Designing an antibody Fv against a PEP-utilising enzyme mobile domain-containing protein

The target, from Bacteria candidate phyla: MQQIKGFAGSQGSVTDIARVLLDINEIGKFEAGNILVTVSTSPQWTPIMRLASAIVTDIGGSLSHAAIVSREFGIPAVVGTKKATKTIKDGQKITVDGSKGIVYLS

The starting Fv, with heavy (H:) and light (L:) chains each numbered sequentially: VH: EVQLVESGGGLVQPGGSLRLSCAASGFSISDYAIHWVRQAPGKGLEWVARIRPGSGTTRYADSVKGRFTISADTSKNTAYLQMNSLRAEDTAVYYCAKVGDSGAIPGLGVWGQGTLVTVSS VL: DIQMTQSPSSLSASVGDRVTITCRASQDLGGDDDNPVAWYQQKPGKAPKLLIYWASKLQSGVPSRFSGSGSGTDFTLTISSLQPEDFATYYCQQTGPFTITFGQGTKVEIK

Modelled complex:
């Protein structure tokens, strides 16, 4: 089982479809319950984060927007993976373990 | 040209089974969640179940959990709702639905016309 | 699950009236304008039609007399000048990452 390690941003574990969004203009392919995979998040991403079942980012730590907002929303997050957007394919089924800071690829 | 068409409704006795189909055209069901929403005569809308065919993940309303199974056949671009142990309170028009185009999230912008299921002795 | 409670359950109004329908969530859906709330119109014998999404954004092809507002727990659908074709039942809906919940509906009758 291939995996990507980052920091534990927000506890919990979820399996679903990854949507790799490199630009906020790509939000049209995102649905409620998808896992958001992106470089980083900022306030303009907050509406899409409300629909995400989990968040994965390339950059950031425990005080990043992605980690803080994910904890506020009670959804799992793994941040600071460095390579998630380049390793995870759009539409791929993944498991986000926000408690361990690990993303499992299927 | 995006369409959803339900079929398979009919009259069934309590305790019986029925399978509904939701045939999609104009898009691939692998890219979206497909929902079932029902409406009992004279009543409001009730969300029933959802499948995300791309991941195989499903969710069910508590009222149908253990009795209904949602599935999909991506080669036929069709979702299904297998309904077992039917009860009178399952009598409803069953719609399938999905989110609309860009910007309509989180709304169900595409609906079929519905198929009637009547559960009666 | 989050429950959505609509008010009123029915109303009668004249053509040209301003009509407001409210929907209350059992839990705070967020404090900002972009709450995951949608509104639908349904006419007898027809599937629901999406009017509003993200609490306030108008779906393409929907007349501008329809508008949505609200945040947190309280949401409204407003019809600024009721037309004869607007008699219908209206539903609110919230979407989370896992579940969808509809309000019980509000029937709008034209006098």
């Amino acid at each position: 089982m291939q995996q990507i390690k980052g920091f534990a941003g927000s506890q919990g574990s979820v399996t679903d479809i990854a949507r790799v969004l490199l630009d906020i203009n790509e939000i049209g392919k995102f649905e409620a319950g998808n896992i958001l995979v992106t470089v980083s998040t900022s306030p303009q991403w907050t509406p899409i984060m409300r629909l995400a079942s989990a968040i994965v980012t390339d950059i950031g730590g425990s005080l990043s927007h992605a980690a803080i907002v994910s904890r506020e929303f009670g959804i799992p997050a793994v941040v600071g993976t460095k390579k998630a957007t380049k390793t995870i394919k759009d539409g791929q089924k993944i498991t986000v373990d926000g408690s361990k800071g690990i993303v499992y690829l299927s | 040209e995006v369409q959803l068409v339900e079929s398979g409704g009919g009259l069934v006795q309590p305790g019986g089974s029925l399978r509904l189909s939701c045939a999609a055209s104009g898009f691939s069901i692998s890219d979206y969640a497909i929902h079932w929403v029902r409406q009992a005569p004279g009543k409001g809308l009730e969300w029933v179940a959802r499948i995300r065919p791309g991941s195989g993940t499903t969710r069910y309303a508590d009222s149908v959990k253990g009795r209904f199974t949602i599935s999909a056949d991506t080669s036929k671009n069709t979702a299904y709702l297998q309904m077992n142990s039917l009860r009178a309170e399952d009598t409803a028009v069953y719609y399938c639905a999905k989110v609309g185009d860009s910007g309509a999230i989180p709304g169900l912008g595409v609906w079929g016309q519905g198929t009637l299921v009547t559960v009666s002795s | 699950d989050i429950q959505m409670t609509q008010s009123p359950s029915s109303l009668s109004a004249s053509v040209g009236d301003r009509v407001t329908i409210t929907c209350r969530a059992s839990q705070d859906l967020g404090g900002d304008d972009d709450n995951p709330v949608a509104w639908y119109q349904q006419k007898p014998g027809k599937a629901p039609k999406l009017l509003i999404y993200w609490a306030s954004k108008l779906q393409s092809g929907v007349p501008s007399r329809f508008s949505g507002s609200g945040s947190g727990t309280d949401f409204t659908l407003t019809i600024s000048s009721l037309q004869p074709e607007d008699f219908a039942t209206y539903y609110c809906q919230q979407t989370g990452p896992f579940t969808i919940t509809f309000g019980q509906g509000t029937k709008v009758e034209i006098k």

All structures and binding outcomes here are computed predictions, untested by experiment.

1. The binder with H:Ser102 to Asn is predicted to outbind the starting design. Both residues at this CDR-H3 position only graze target Gly28, so the contacts do not explain the gain. The swap is carried forward.

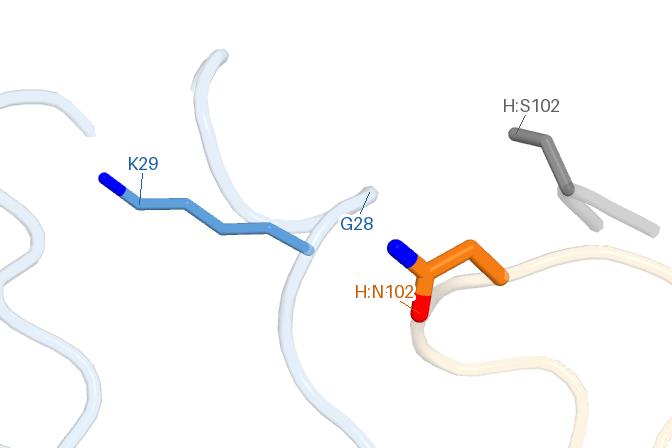
H:Ser102 (gray) to Asn (orange) beside target Gly28 and Lys29 (blue), with the old binder laid onto the new pose. Only one of the repeated predictions is pictured each time, with dashes for its possible hydrogen bonds; the discussion ignores those that don't recur across predictions.

2. Swapping H:Arg52 to Tyr and L:Asp34 to Tyr reduces predicted binding. In CDR-H2, arginine forms salt bridges with target Asp16 and Glu31; neutral tyrosine instead hydrogen-bonds to target Glu31 and Asn34. H:Arg59 gains a bridge to target Asp16, but H:Ser55 loses its bond there. L:34 still rests against target Pro47. The lost charge plausibly matters, though neither swap is isolated. Both are dropped.

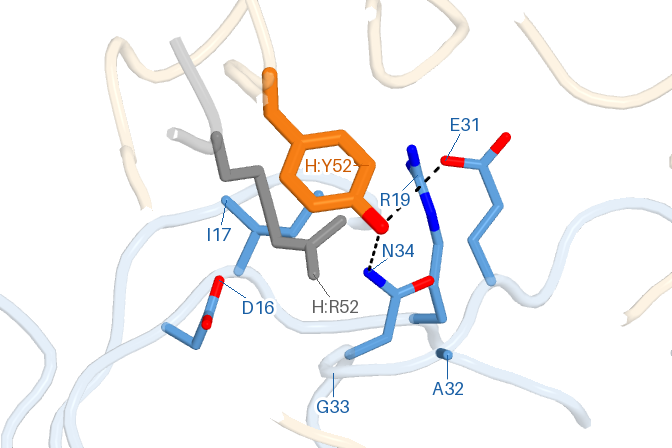
H:Arg52 to Tyr, with target Asp16, Ile17, Glu31 and Asn34.

3. This variant carries L:Pro36 to Met and L:Thr95 to Phe; predicted affinity falls far below the best design so far. The original proline (CDR-L1) brushes target Leu51, and the threonine (CDR-L3) packs against it. The variant cannot be placed reliably, perhaps because larger side chains crowd this spot. Neither swap stays.

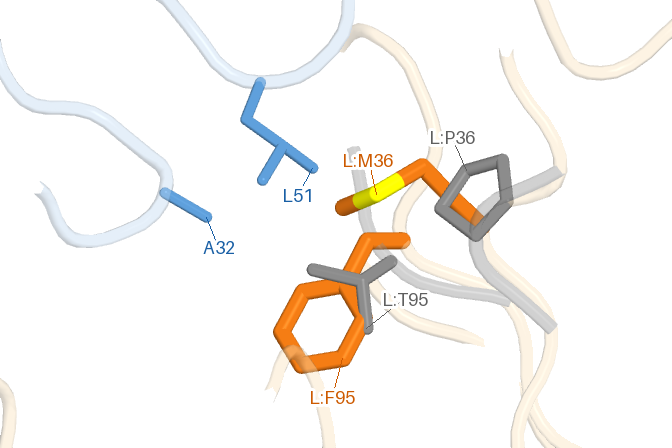
L:Pro36 to Met and L:Thr95 to Phe, laid onto the earlier pose, with target Ala32 and Leu51.

4. Benchmarked against the best design so far, the L:Gly96 to Trp variant ranks far lower for predicted binding. This CDR-L3 glycine just reaches target Ala32, and tryptophan leaves the binding arrangement uncertain. The loop may need glycine's small size or flexibility, and glycine stays.

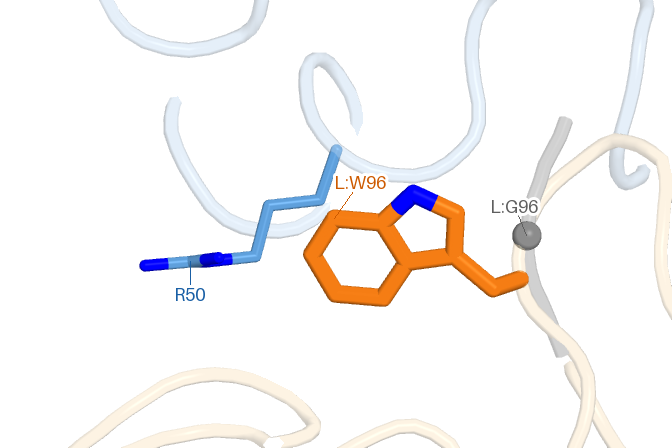
L:Gly96 to Trp, with target Arg50.

5. With the best design so far as the baseline, H:Val99 to His sharply lowers predicted affinity. Valine in CDR-H3 lies against target Glu31. Histidine keeps that contact and adds a hydrogen bond, so contacts alone do not explain the loss; burying a larger, polar group may be costly. Valine is retained.

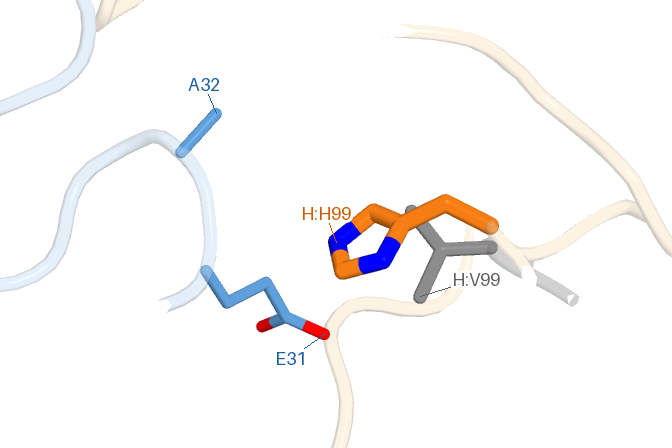
H:Val99 to His, with target Glu31 and Ala32.

6. The variant with H:Ala33 to Ser and L:Asp33 to Leu is compared with the best design so far, and its predicted binding is much worse. Serine in CDR-H1 keeps the backbone hydrogen bond to target Glu31 and adds another through its side chain. Leucine in CDR-L1 newly meets target Thr46. However, H:Ser55 lets go of target Asp16, and H:Arg52 trades packing with target Ile17 for Gly33. These shifts may outweigh the additions, and both swaps are discarded.

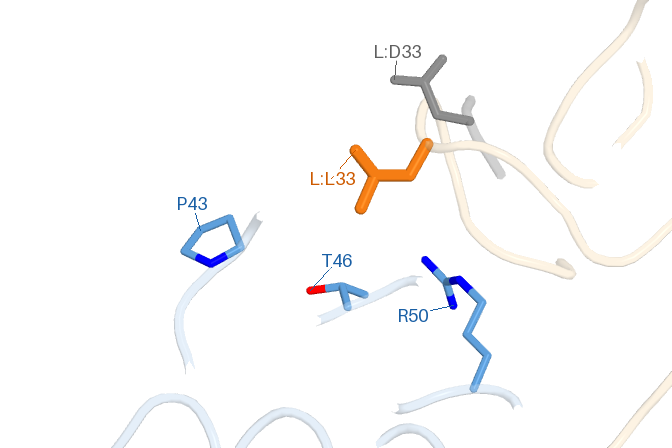
L:Asp33 to Leu, with target Pro43, Thr46 and Arg50.

7. The binder with L:Asp34 to Lys is predicted to underperform the best design so far. Either CDR-L1 residue sits against target Pro47, and L:Asp28 gains a backbone hydrogen bond to target Arg50. The contacts offer no clear cause, though a positive charge may suit the surroundings of that arginine poorly. Aspartate stays.

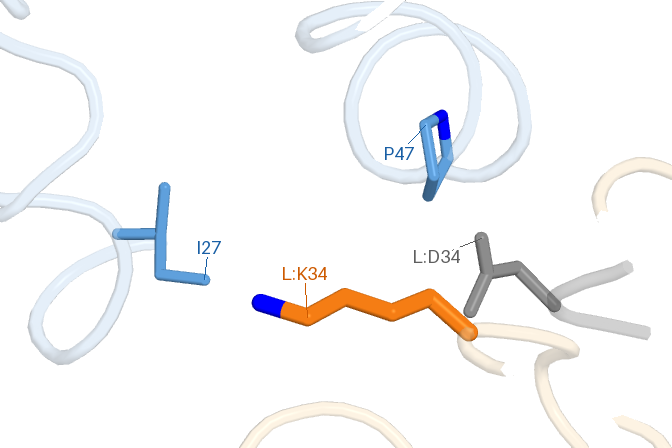
L:Asp34 to Lys, with target Ile27 and Pro47.

8. In this binder, H:Gly54 to Ile with L:Asp33 to Ser reduces modelled binding. Isoleucine in CDR-H2 packs against target Ile17, which glycine hardly reaches, while L:33 makes no lasting contact in either form. The loss is unexplained and could come from either swap. Neither is kept.

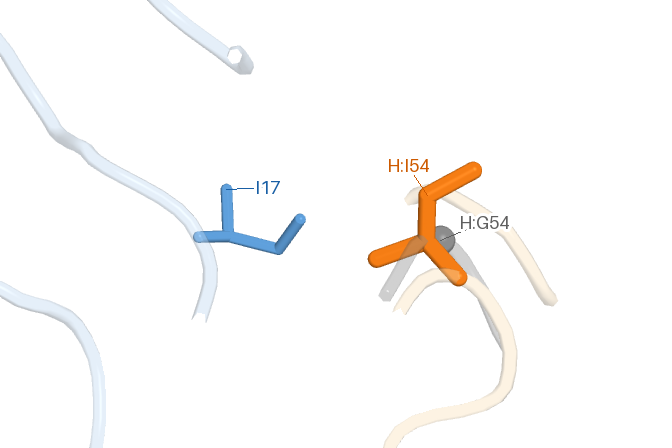
H:Gly54 to Ile, with target Ile17.

9. This variant carries H:Pro106 to Asp; computed affinity drops steeply relative to the best design so far. The CDR-H3 proline lightly touches target Leu51, and aspartate yields no dependable model of the complex. A charge beside a hydrophobic residue, or a loosened loop, could be responsible. Proline remains.

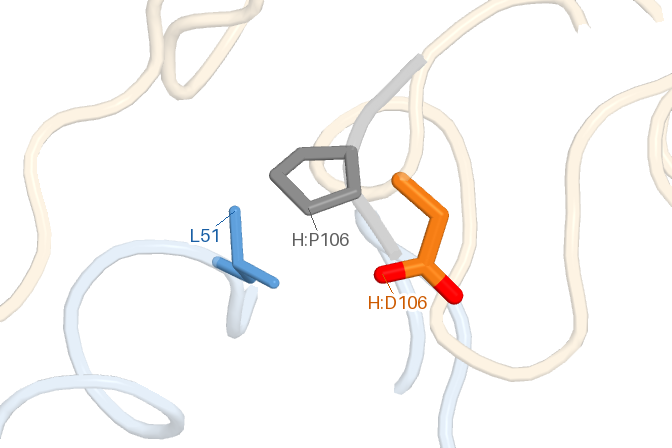
H:Pro106 to Asp, laid onto the earlier pose, with target Leu51.

10. Against the best design so far, the variant with H:Ser55 to Leu and H:Thr57 to Arg ranks much lower for predicted binding. Both original CDR-H2 residues hydrogen-bond to target Asp16, and serine also contacts target Ile17 and Lys93. No convincing pose emerges, suggesting that small hydroxyl side chains fit here better than long ones. Both swaps are dropped.

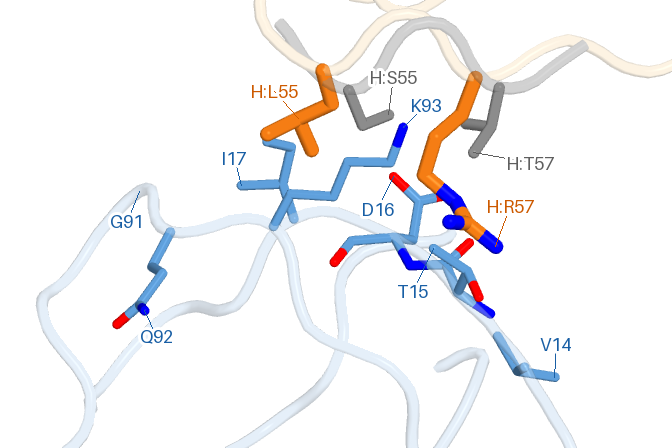
H:Ser55 to Leu and H:Thr57 to Arg, laid onto the earlier pose, with target Asp16, Ile17 and Lys93.

11. Relative to the best design so far, H:Ser55 to Gly with L:Phe98 to Leu greatly lowers expected affinity. Glycine keeps the backbone bond to target Lys93 but loses serine's packing and its hydrogen bond to target Asp16. In CDR-L3, leucine loses the ring's contact with target Ser53. Either loss could matter, and neither swap stays.

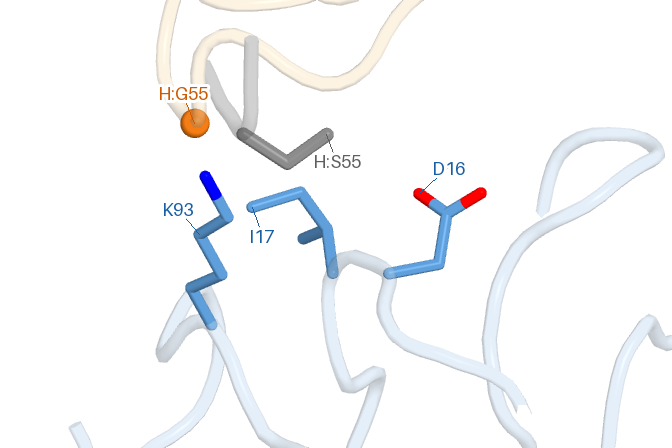
H:Ser55 to Gly, with target Asp16, Ile17 and Lys93.

12. The H:Gly103 to Asp variant is weighed against the best design so far, and its modelled binding is far worse. This CDR-H3 glycine skims target Gly28, Phe30 and Glu31. Aspartate holds no stable contact, possibly because that glutamate repels it. Despite new packing by H:Ile105 and L:Pro36, the swap is discarded.

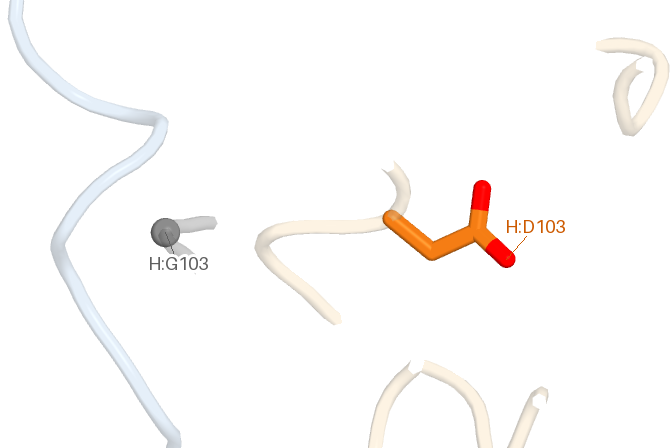
H:Gly103 to Asp, with the old binder laid onto the new pose and no target residue near enough to draw.

13. The binder with H:Ala33 to Ser and H:Val99 to Thr is predicted to trail the best design so far by a wide margin. Each new hydroxyl adds a hydrogen bond to target Glu31, but H:Ser55 and H:Thr57 lose theirs to target Asp16. As in variant 6, this appears a poor trade. Both swaps are dropped.

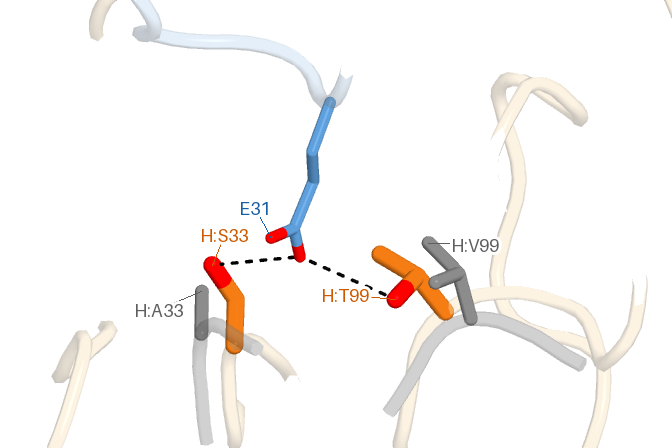
H:Ala33 to Ser and H:Val99 to Thr, with target Glu31.

14. In this binder, H:Gly54 to Tyr strongly reduces predicted binding. Glycine sits at the edge of target Ile17, and with tyrosine the Fv has no trustworthy placement. A rigid aromatic ring may be too bulky here. The swap is not kept.

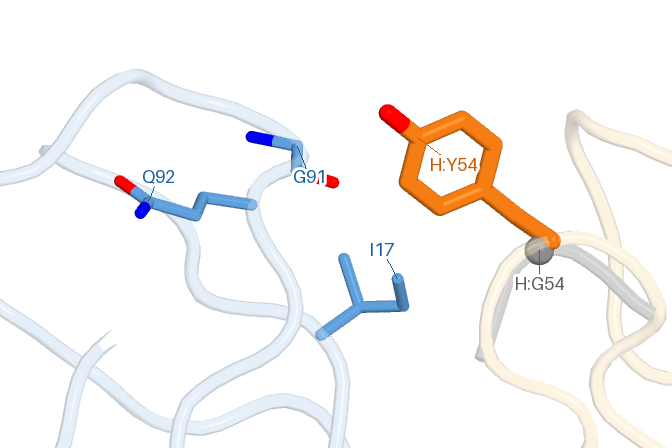
H:Gly54 to Tyr, laid onto the earlier pose, with target Ile17, Gly91 and Gln92.

15. This variant carries H:Gly54 to Gln and L:Asn35 to Ser; predicted affinity rises above the best design so far. Glutamine packs against target Ile17, as isoleucine does, and also hydrogen-bonds to the backbone of target Gly91. A flexible side chain with a polar tip may suit this site better than a branched or aromatic one. L:35 in CDR-L1 has no persistent contact either way, but neighbouring L:Pro36 now meets target Arg50, so either swap may contribute. Both are carried forward.

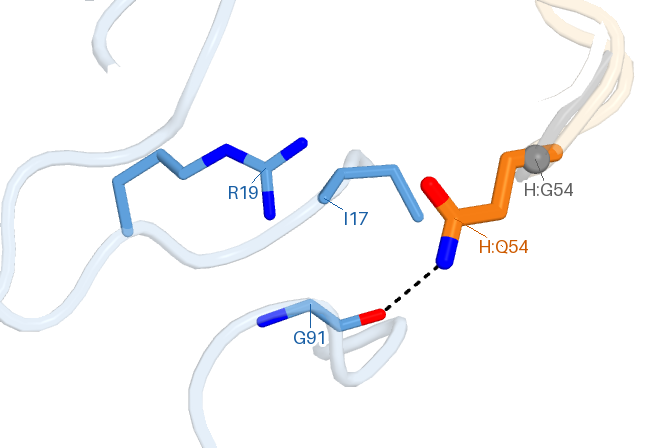
H:Gly54 to Gln, with target Ile17, Arg19 and Gly91.

16. Benchmarked against the best design so far, the variant with H:Asp101 to Glu and H:Gly103 to Lys ranks higher for predicted binding. In CDR-H3, neither acid at H:101 engages the target steadily. Where glycine only grazes target Gly28, lysine lies against target Glu31, and L:Pro36 gains contact with target Leu51. Given variant 12, attraction to the glutamate may outweigh repulsion from nearby target Arg19, although lysine is not tested alone. Both swaps are kept.

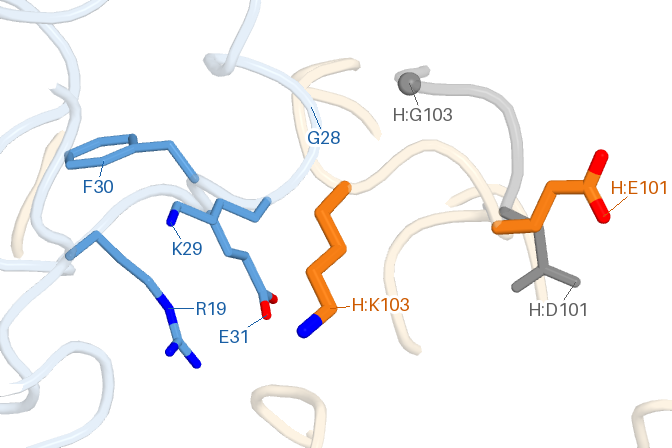
H:Gly103 to Lys and H:Asp101 to Glu, with target Arg19, Gly28 and Glu31 and the old binder laid onto the new pose.

The best design overall combines H:Gly54 to Gln, H:Asp101 to Glu, H:Ser102 to Asn, H:Gly103 to Lys and L:Asn35 to Ser. Its interface is confidently modelled, and its predicted binding is far better than the starting design's.

Its sequence: VH: EVQLVESGGGLVQPGGSLRLSCAASGFSISDYAIHWVRQAPGKGLEWVARIRPQSGTTRYADSVKGRFTISADTSKNTAYLQMNSLRAEDTAVYYCAKVGENKAIPGLGVWGQGTLVTVSS VL: DIQMTQSPSSLSASVGDRVTITCRASQDLGGDDDSPVAWYQQKPGKAPKLLIYWASKLQSGVPSRFSGSGSGTDFTLTISSLQPEDFATYYCQQTGPFTITFGQGTKVEIK

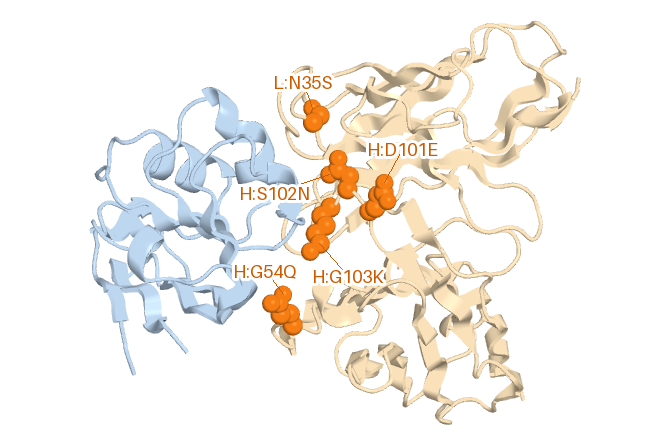
The final complex, with the target pale blue, the binder pale orange and the changed side chains as orange spheres.

The predictions favor a binder that holds target Asp16 and Glu31 together. H:Arg52 bridges both, while H:Arg50 and the small hydroxyl residues H:Ser55 and H:Thr57 engage the aspartate. The glutamate meets the backbone of H:Ala33, compact H:Val99 and long, positive H:Lys103. Nearby, flexible, polar H:Gln54 reaches target Ile17, Arg19 and Gly91.

They also favor close packing around target Pro47 and Leu51, supplied by L:Asp34, L:Pro36, L:Trp54, L:Thr95 and H:Pro106. The backbone of L:Leu29 bonds to target Arg50, and the rings of L:Pro97 and L:Phe98 cover target Ser53.

They disfavor aspartate at H:103 or H:106, lysine at L:34, histidine at H:99, and large aromatics at H:54 or L:96. Extra hydrogen bonds to target Glu31 are a poor guide: every variant that adds one is predicted to bind worse, often while losing bonds to target Asp16.